Nanobody variants against peptide deformylase

The target was a peptide deformylase from the Terrabacteria group, an enzyme that removes the formyl group from the N-terminus of newly made proteins.

Target sequence: MIKEIVTDQFLLSRTAAKATNDDGQVASDLYDTLSYYYFEKGTCVGMAANMIGVNKAVIAFVDNEKIQIMYNPIIMKEEGKYATKESCLSHPREEAKDTFRYKKIKVSYLDENFKKKIKTYTGFTAQIIQHEMDHLEGVLI

Starting nanobody (VHH): QLQLVESGGGLVQAGGSMRLSCAASQNFGIPVMGWHRQAPGKQRELVAAILDESPYYADSVKGRFTISRDNTKNTVYLQMNSLKVEDTAVYYCAAILVGAHHMYWGQGTQVTVSS

The site on the target combined helical segments at Y38–K41 and F124–H131, a strand at T84–E86, and loops including G42–V45 and P92–A96. Numbering is sequential along each chain and follows no antibody scheme. All structures and outcomes here were computed, and none was measured in an assay. Each round edited the best nanobody so far, called the parent.

1. F28L/G29P in CDR1, that is F28->L/G29->P, was computed to be strongly unfavorable. Binder F28 had rested against target K85, while G29 grazed target T84 and F124. The variant could not be placed reliably. Either the lost ring or proline's backbone restriction might have been responsible.

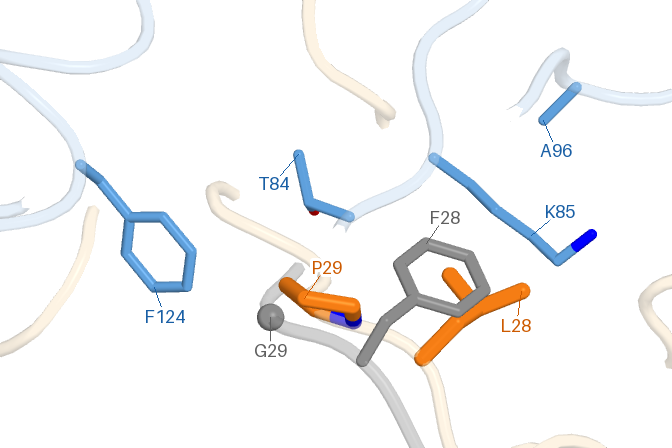
F28->L/G29->P near target T84, K85 and F124, with old side chains gray, new ones orange and target residues blue. Dashes in these pictures mark polar contacts in a single prediction; some don't hold up in repeat predictions, and the text doesn't count them.

2. With I96->L in CDR3, the modelled interaction got stronger, and this variant became the parent. Isoleucine had lain against target G42 and T43, whereas leucine reached T43, C44 and V45. Binder H101 also gained a backbone hydrogen bond with target T43. Moving the branch one carbon outward probably let CDR3 settle better along this loop.

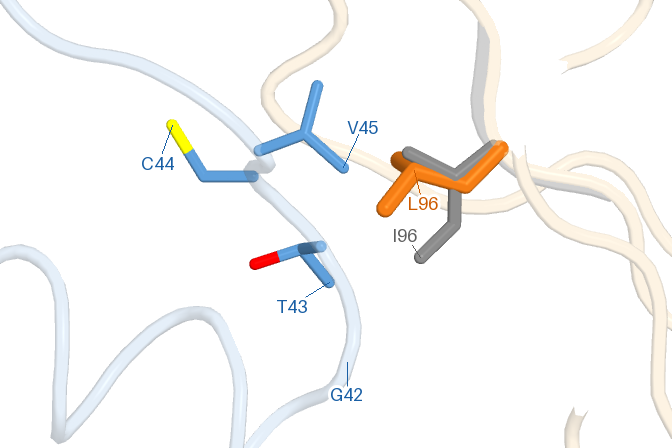
I96->L beside target G42, T43, C44 and V45.

3. G99->I made the modelled interaction much weaker. This CDR3 glycine had only brushed target S87, L89 and H131, and the variant had no dependable pose. A nonpolar side chain branched next to the backbone may have been hard to accommodate there.

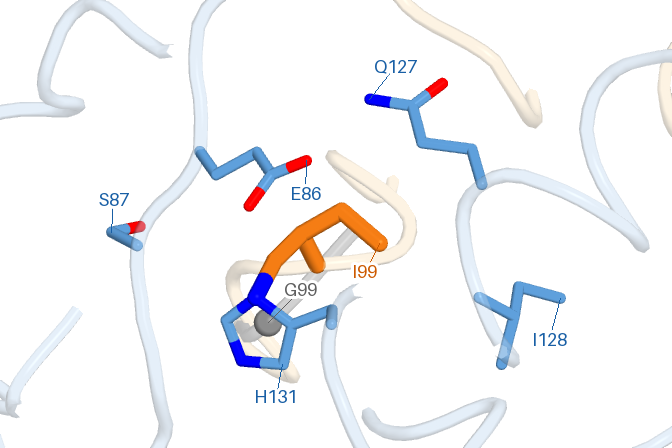
G99->I with target S87, I128 and H131.

4. H102->G, further along CDR3, was computed to be unfavorable. Histidine had leaned on target P92 and hydrogen-bonded to its backbone, but glycine merely skimmed target T43. The bond between binder H101 and target T43 also disappeared, suggesting that H102 helped position its neighbor.

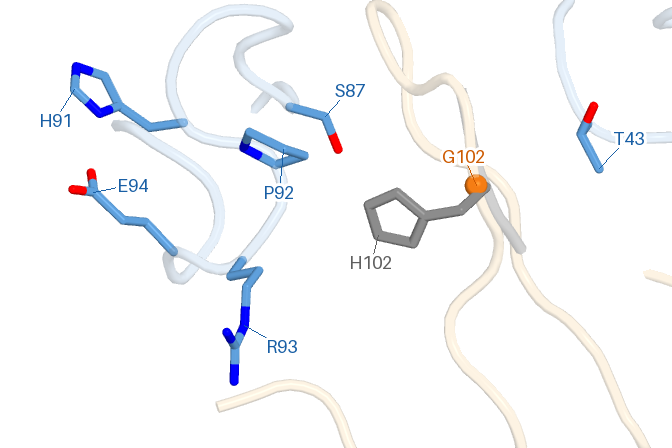
H102->G with target T43, P92 and R93.

5. The paired edit A100->G/H101->G was computed to be favorable, and both glycines were carried forward. Alanine had made only glancing contacts, whereas the G100 backbone hydrogen-bonded to target S87. G101 kept the backbone bond with target T43 while giving up histidine's packing on target M51 and L89. Elsewhere, binder Y56 met target F39 and binder L97 met target K85 and E86, although binder L96 and M103 lost target V45 and G42, respectively. A more pliable loop may have allowed the nanobody to reseat.

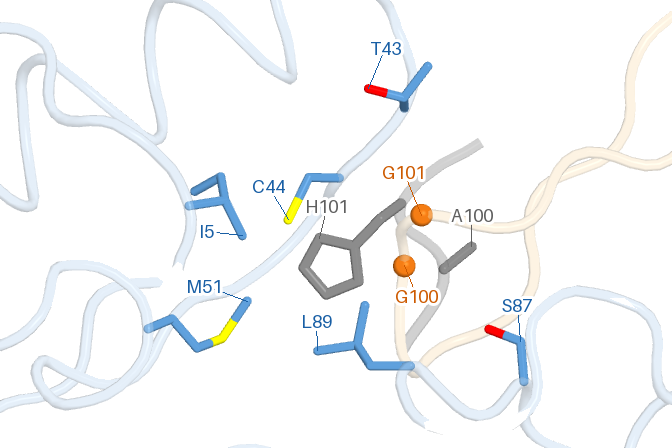
A100->G/H101->G among target T43, M51, S87 and L89.

6. The reversal G101->H weakened the modelled interaction. Histidine lay against target Y37, C44 and L89, but the backbone bond with target T43 was gone. This isolated a preference for glycine at binder position 101, probably because backbone fit mattered more there than added packing.

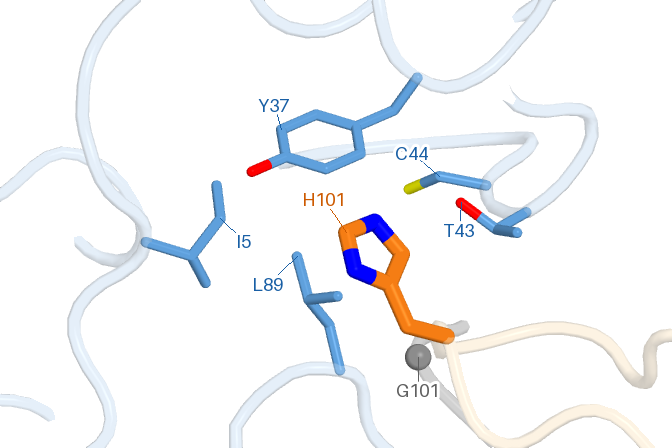
G101->H near target Y37, T43, C44 and L89.

7. For L97->N/H102->V, the computed effect was unfavorable. Leucine had touched target K85 and E86, and asparagine kept only E86. Valine sat against target S87 and E95, without histidine's bond to target P92 or its contact with R93. Binder S54 also left target E65. Valine's side chain cannot hydrogen-bond, but either edit could have caused the decline.

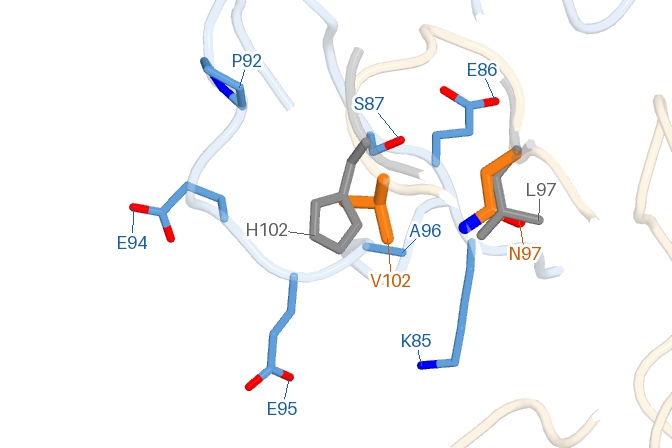
L97->N/H102->V with target K85, E86, S87, P92 and E95.

8. After L96->F/V98->Y, the modelled interaction was far weaker. Binder L96 had fitted against target T43 and C44. Binder V98 had nestled among target E86, Q127, I128 and H131, sharing a backbone bond with S87. No trustworthy pose emerged, plausibly because one or both rings were too large for sites that suited smaller aliphatic groups.

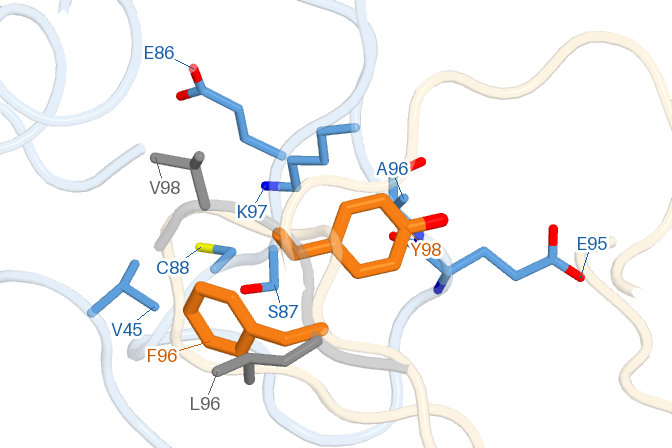
L96->F/V98->Y laid onto the parent's pose, near target V45, E86, S87 and C88.

9. G99->N was computed to be about neutral, so the parent kept glycine. In place of glycine's light contacts, asparagine hydrogen-bonded to the target backbone at V45, G46, S87 and L89, as well as to H131 and E132. It also packed against target G46, C88, H131 and E132. Binder G100 gained a backbone bond with target C88, while binder L97 lost target E86. There was evidently room for a polar side chain, though the cost of burying its amide may have offset the new bonds.

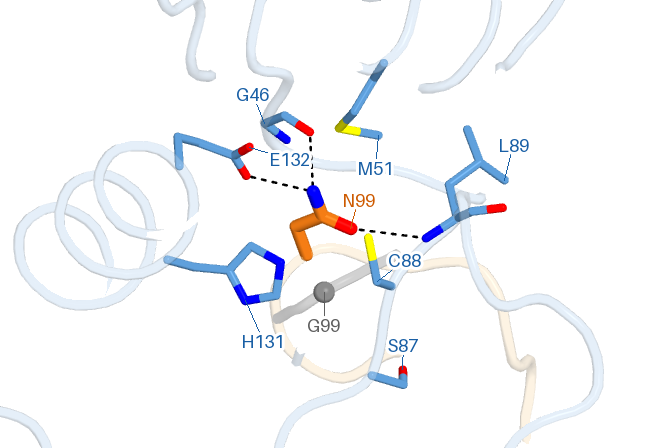
G99->N among target G46, S87, C88, L89, H131 and E132.

10. H102->D gave a weaker modelled interaction. Histidine had bonded to the backbone of target P92 and rested on R93, while aspartate scarcely reached P92. A carboxylate cannot donate a hydrogen bond to a backbone carbonyl, which probably mattered more than any attraction to the nearby arginine.

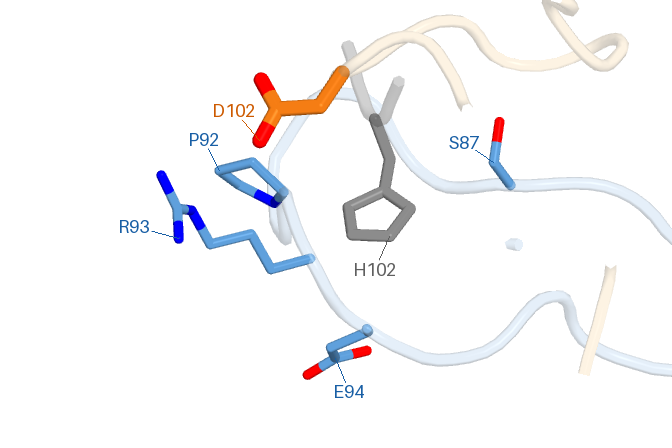
H102->D beside target P92, R93 and E94.

11. Y104->L, at the end of CDR3, was computed to be unfavorable. Tyrosine had hydrogen-bonded to the backbone of target A96, and leucine found no lasting contact. New backbone bonds from binder G100 to target C88 and L89 did not compensate, suggesting that tyrosine's reach and hydroxyl were useful.

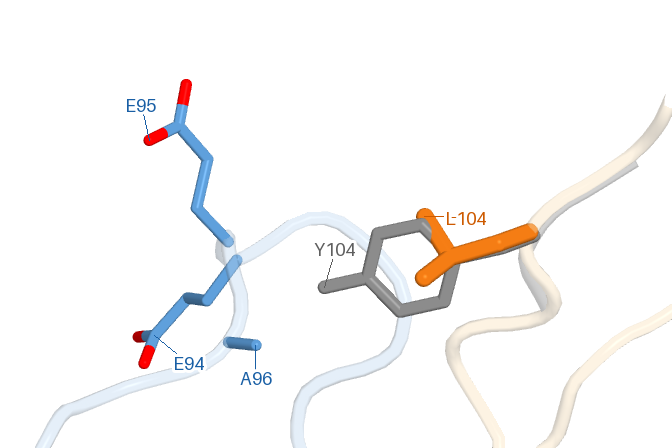
Y104->L beside target E94, E95 and A96.

12. With H102->W, the modelled interaction got much weaker. The bond to target P92 and the packing on R93 vanished, and tryptophan made no persistent contact. Although it also carries a ring NH, its larger ring may not have fitted where histidine sat.

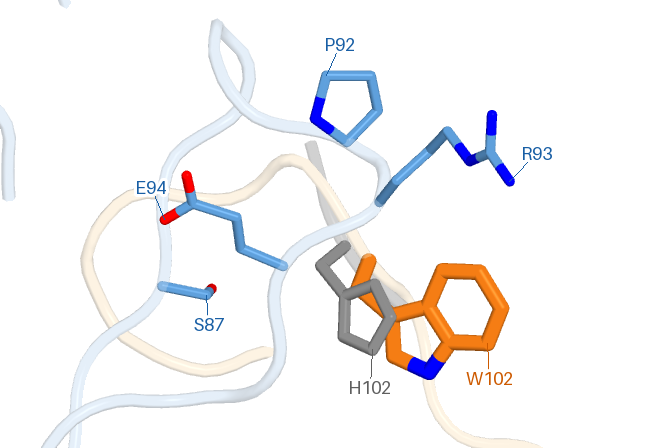
H102->W near target S87, P92 and R93.

13. V98->D was computed to be highly unfavorable. Valine had filled the space between target E86, Q127, I128 and H131, and the variant's placement was uncertain. Burying a negative charge beside target I128 and the acidic E86 was the likely penalty.

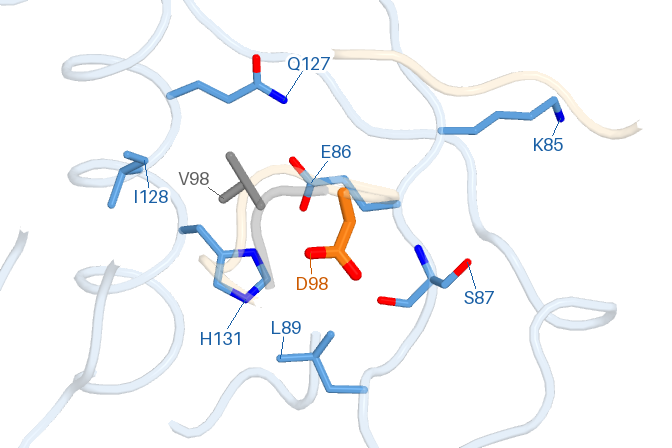
V98->D among target E86, Q127, I128 and H131.

14. L96->Q sharply weakened the modelled interaction. Glutamine still touched target T43 and made hydrogen bonds to the backbone of G42 and C44, but lost leucine's packing on C44. Polar bonds were apparently a poor substitute for nonpolar fit at this position.

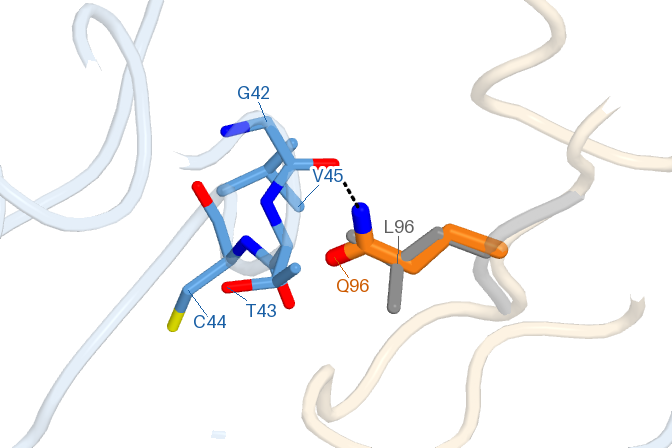
L96->Q along target G42, T43, C44 and V45.

15. M103->N in CDR3 was computed to be favorable and passed into the parent. Methionine's contact with target T43 gave way to a hydrogen bond to the backbone of target G42. Binder V32 gained contact with target Y38, while binder S54 lost its packing on target E65. A short amide seemed well matched to the backbone available at this end of the target loop.

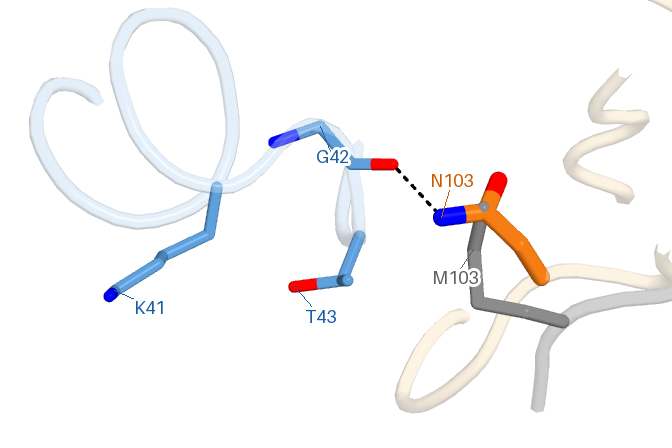
M103->N beside target K41, G42 and T43.

16. G100->A left the modelled interaction essentially unchanged, and glycine stayed. Both residues grazed target T43 and S87, with alanine also brushing C44, and binder L96 regained target V45. Together with round 6, this suggested that position 101 had supplied most of the gain in round 5.

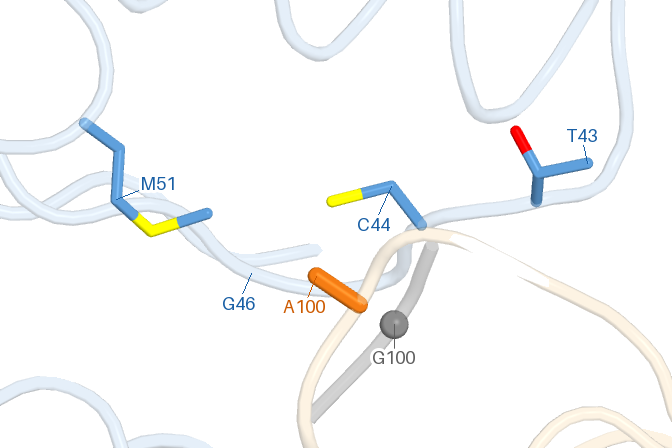
G100->A near target T43, C44 and G46.

17. The computed effect of L97->N/V98->R was strongly unfavorable. Both original side chains had touched target E86, and the variant yielded no reliable pose. Arginine was probably too long and polar for valine's niche despite that nearby acid, although the round did not separate the two edits.

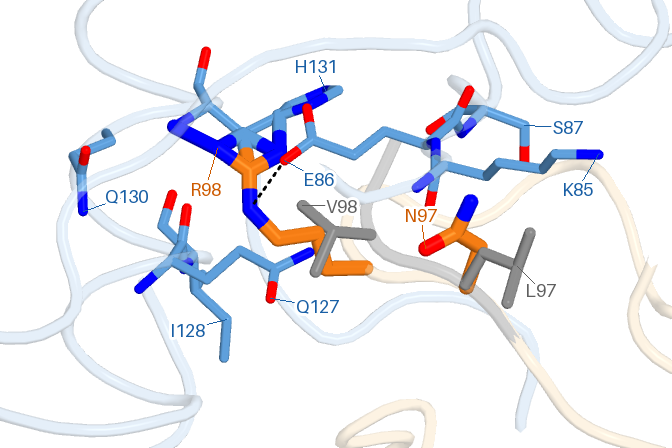
L97->N/V98->R with target K85, E86, Q127, I128 and H131.

18. Under F28->D/V98->I, the modelled interaction got weaker. Isoleucine preserved valine's contacts, including the backbone bond with target S87, but aspartate offered nothing in place of phenylalanine's packing on target K85. Binder V32 and L97 also lost target Y38 and E86, respectively. The missing ring was a plausible cause, though a shift forced by isoleucine could not be excluded.

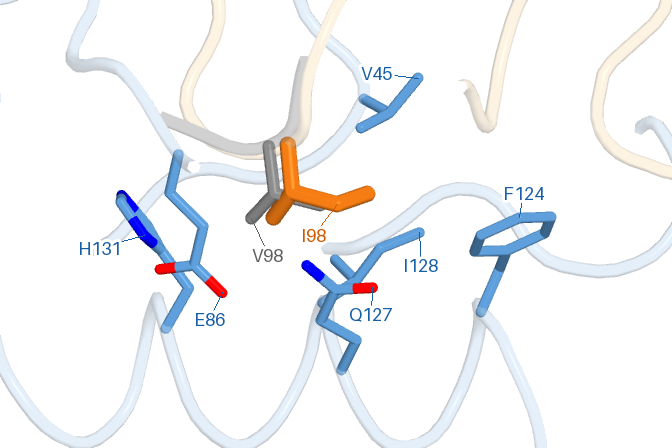
V98->I among target E86, Q127, I128 and H131.

The best design overall came from round 15 and carried I96->L/A100->G/H101->G/M103->N. Its interface was confidently predicted, and its modelled interaction was far stronger than that of the starting nanobody.

Final sequence: QLQLVESGGGLVQAGGSMRLSCAASQNFGIPVMGWHRQAPGKQRELVAAILDESPYYADSVKGRFTISRDNTKNTVYLQMNSLKVEDTAVYYCAALLVGGGHNYWGQGTQVTVSS

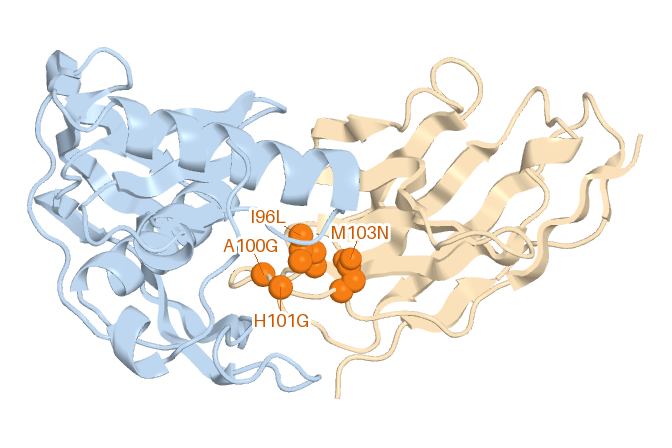
The whole final complex, with the target pale blue, the binder pale orange and side chains that differ from the start as orange spheres.

The predictions favored an interface carried by CDR3, combining aliphatic packing with hydrogen bonds to the target backbone. For packing, they preferred binder L96 against target T43 and C44, and a compact V98 among target E86, Q127, I128 and H131. For hydrogen bonding, they preferred binder G101, H102, N103 and Y104, paired with target T43, P92, G42 and A96, respectively. Binder position 99 accepted glycine or asparagine, and position 100 glycine or alanine. Binder F28 and L97 seemed worth keeping, although neither was edited alone.

On the binder, the predictions argued against glutamine at 96, aspartate at 98, isoleucine at 99, histidine at 101, leucine at 104 and every replacement tried for H102. Paired edits also cautioned against aromatic rings at 96 and 98 and arginine at 98. Extra contacts alone did not ensure a stronger modelled interaction, which appeared to depend on side chains that fitted without disturbing the seating of CDR3.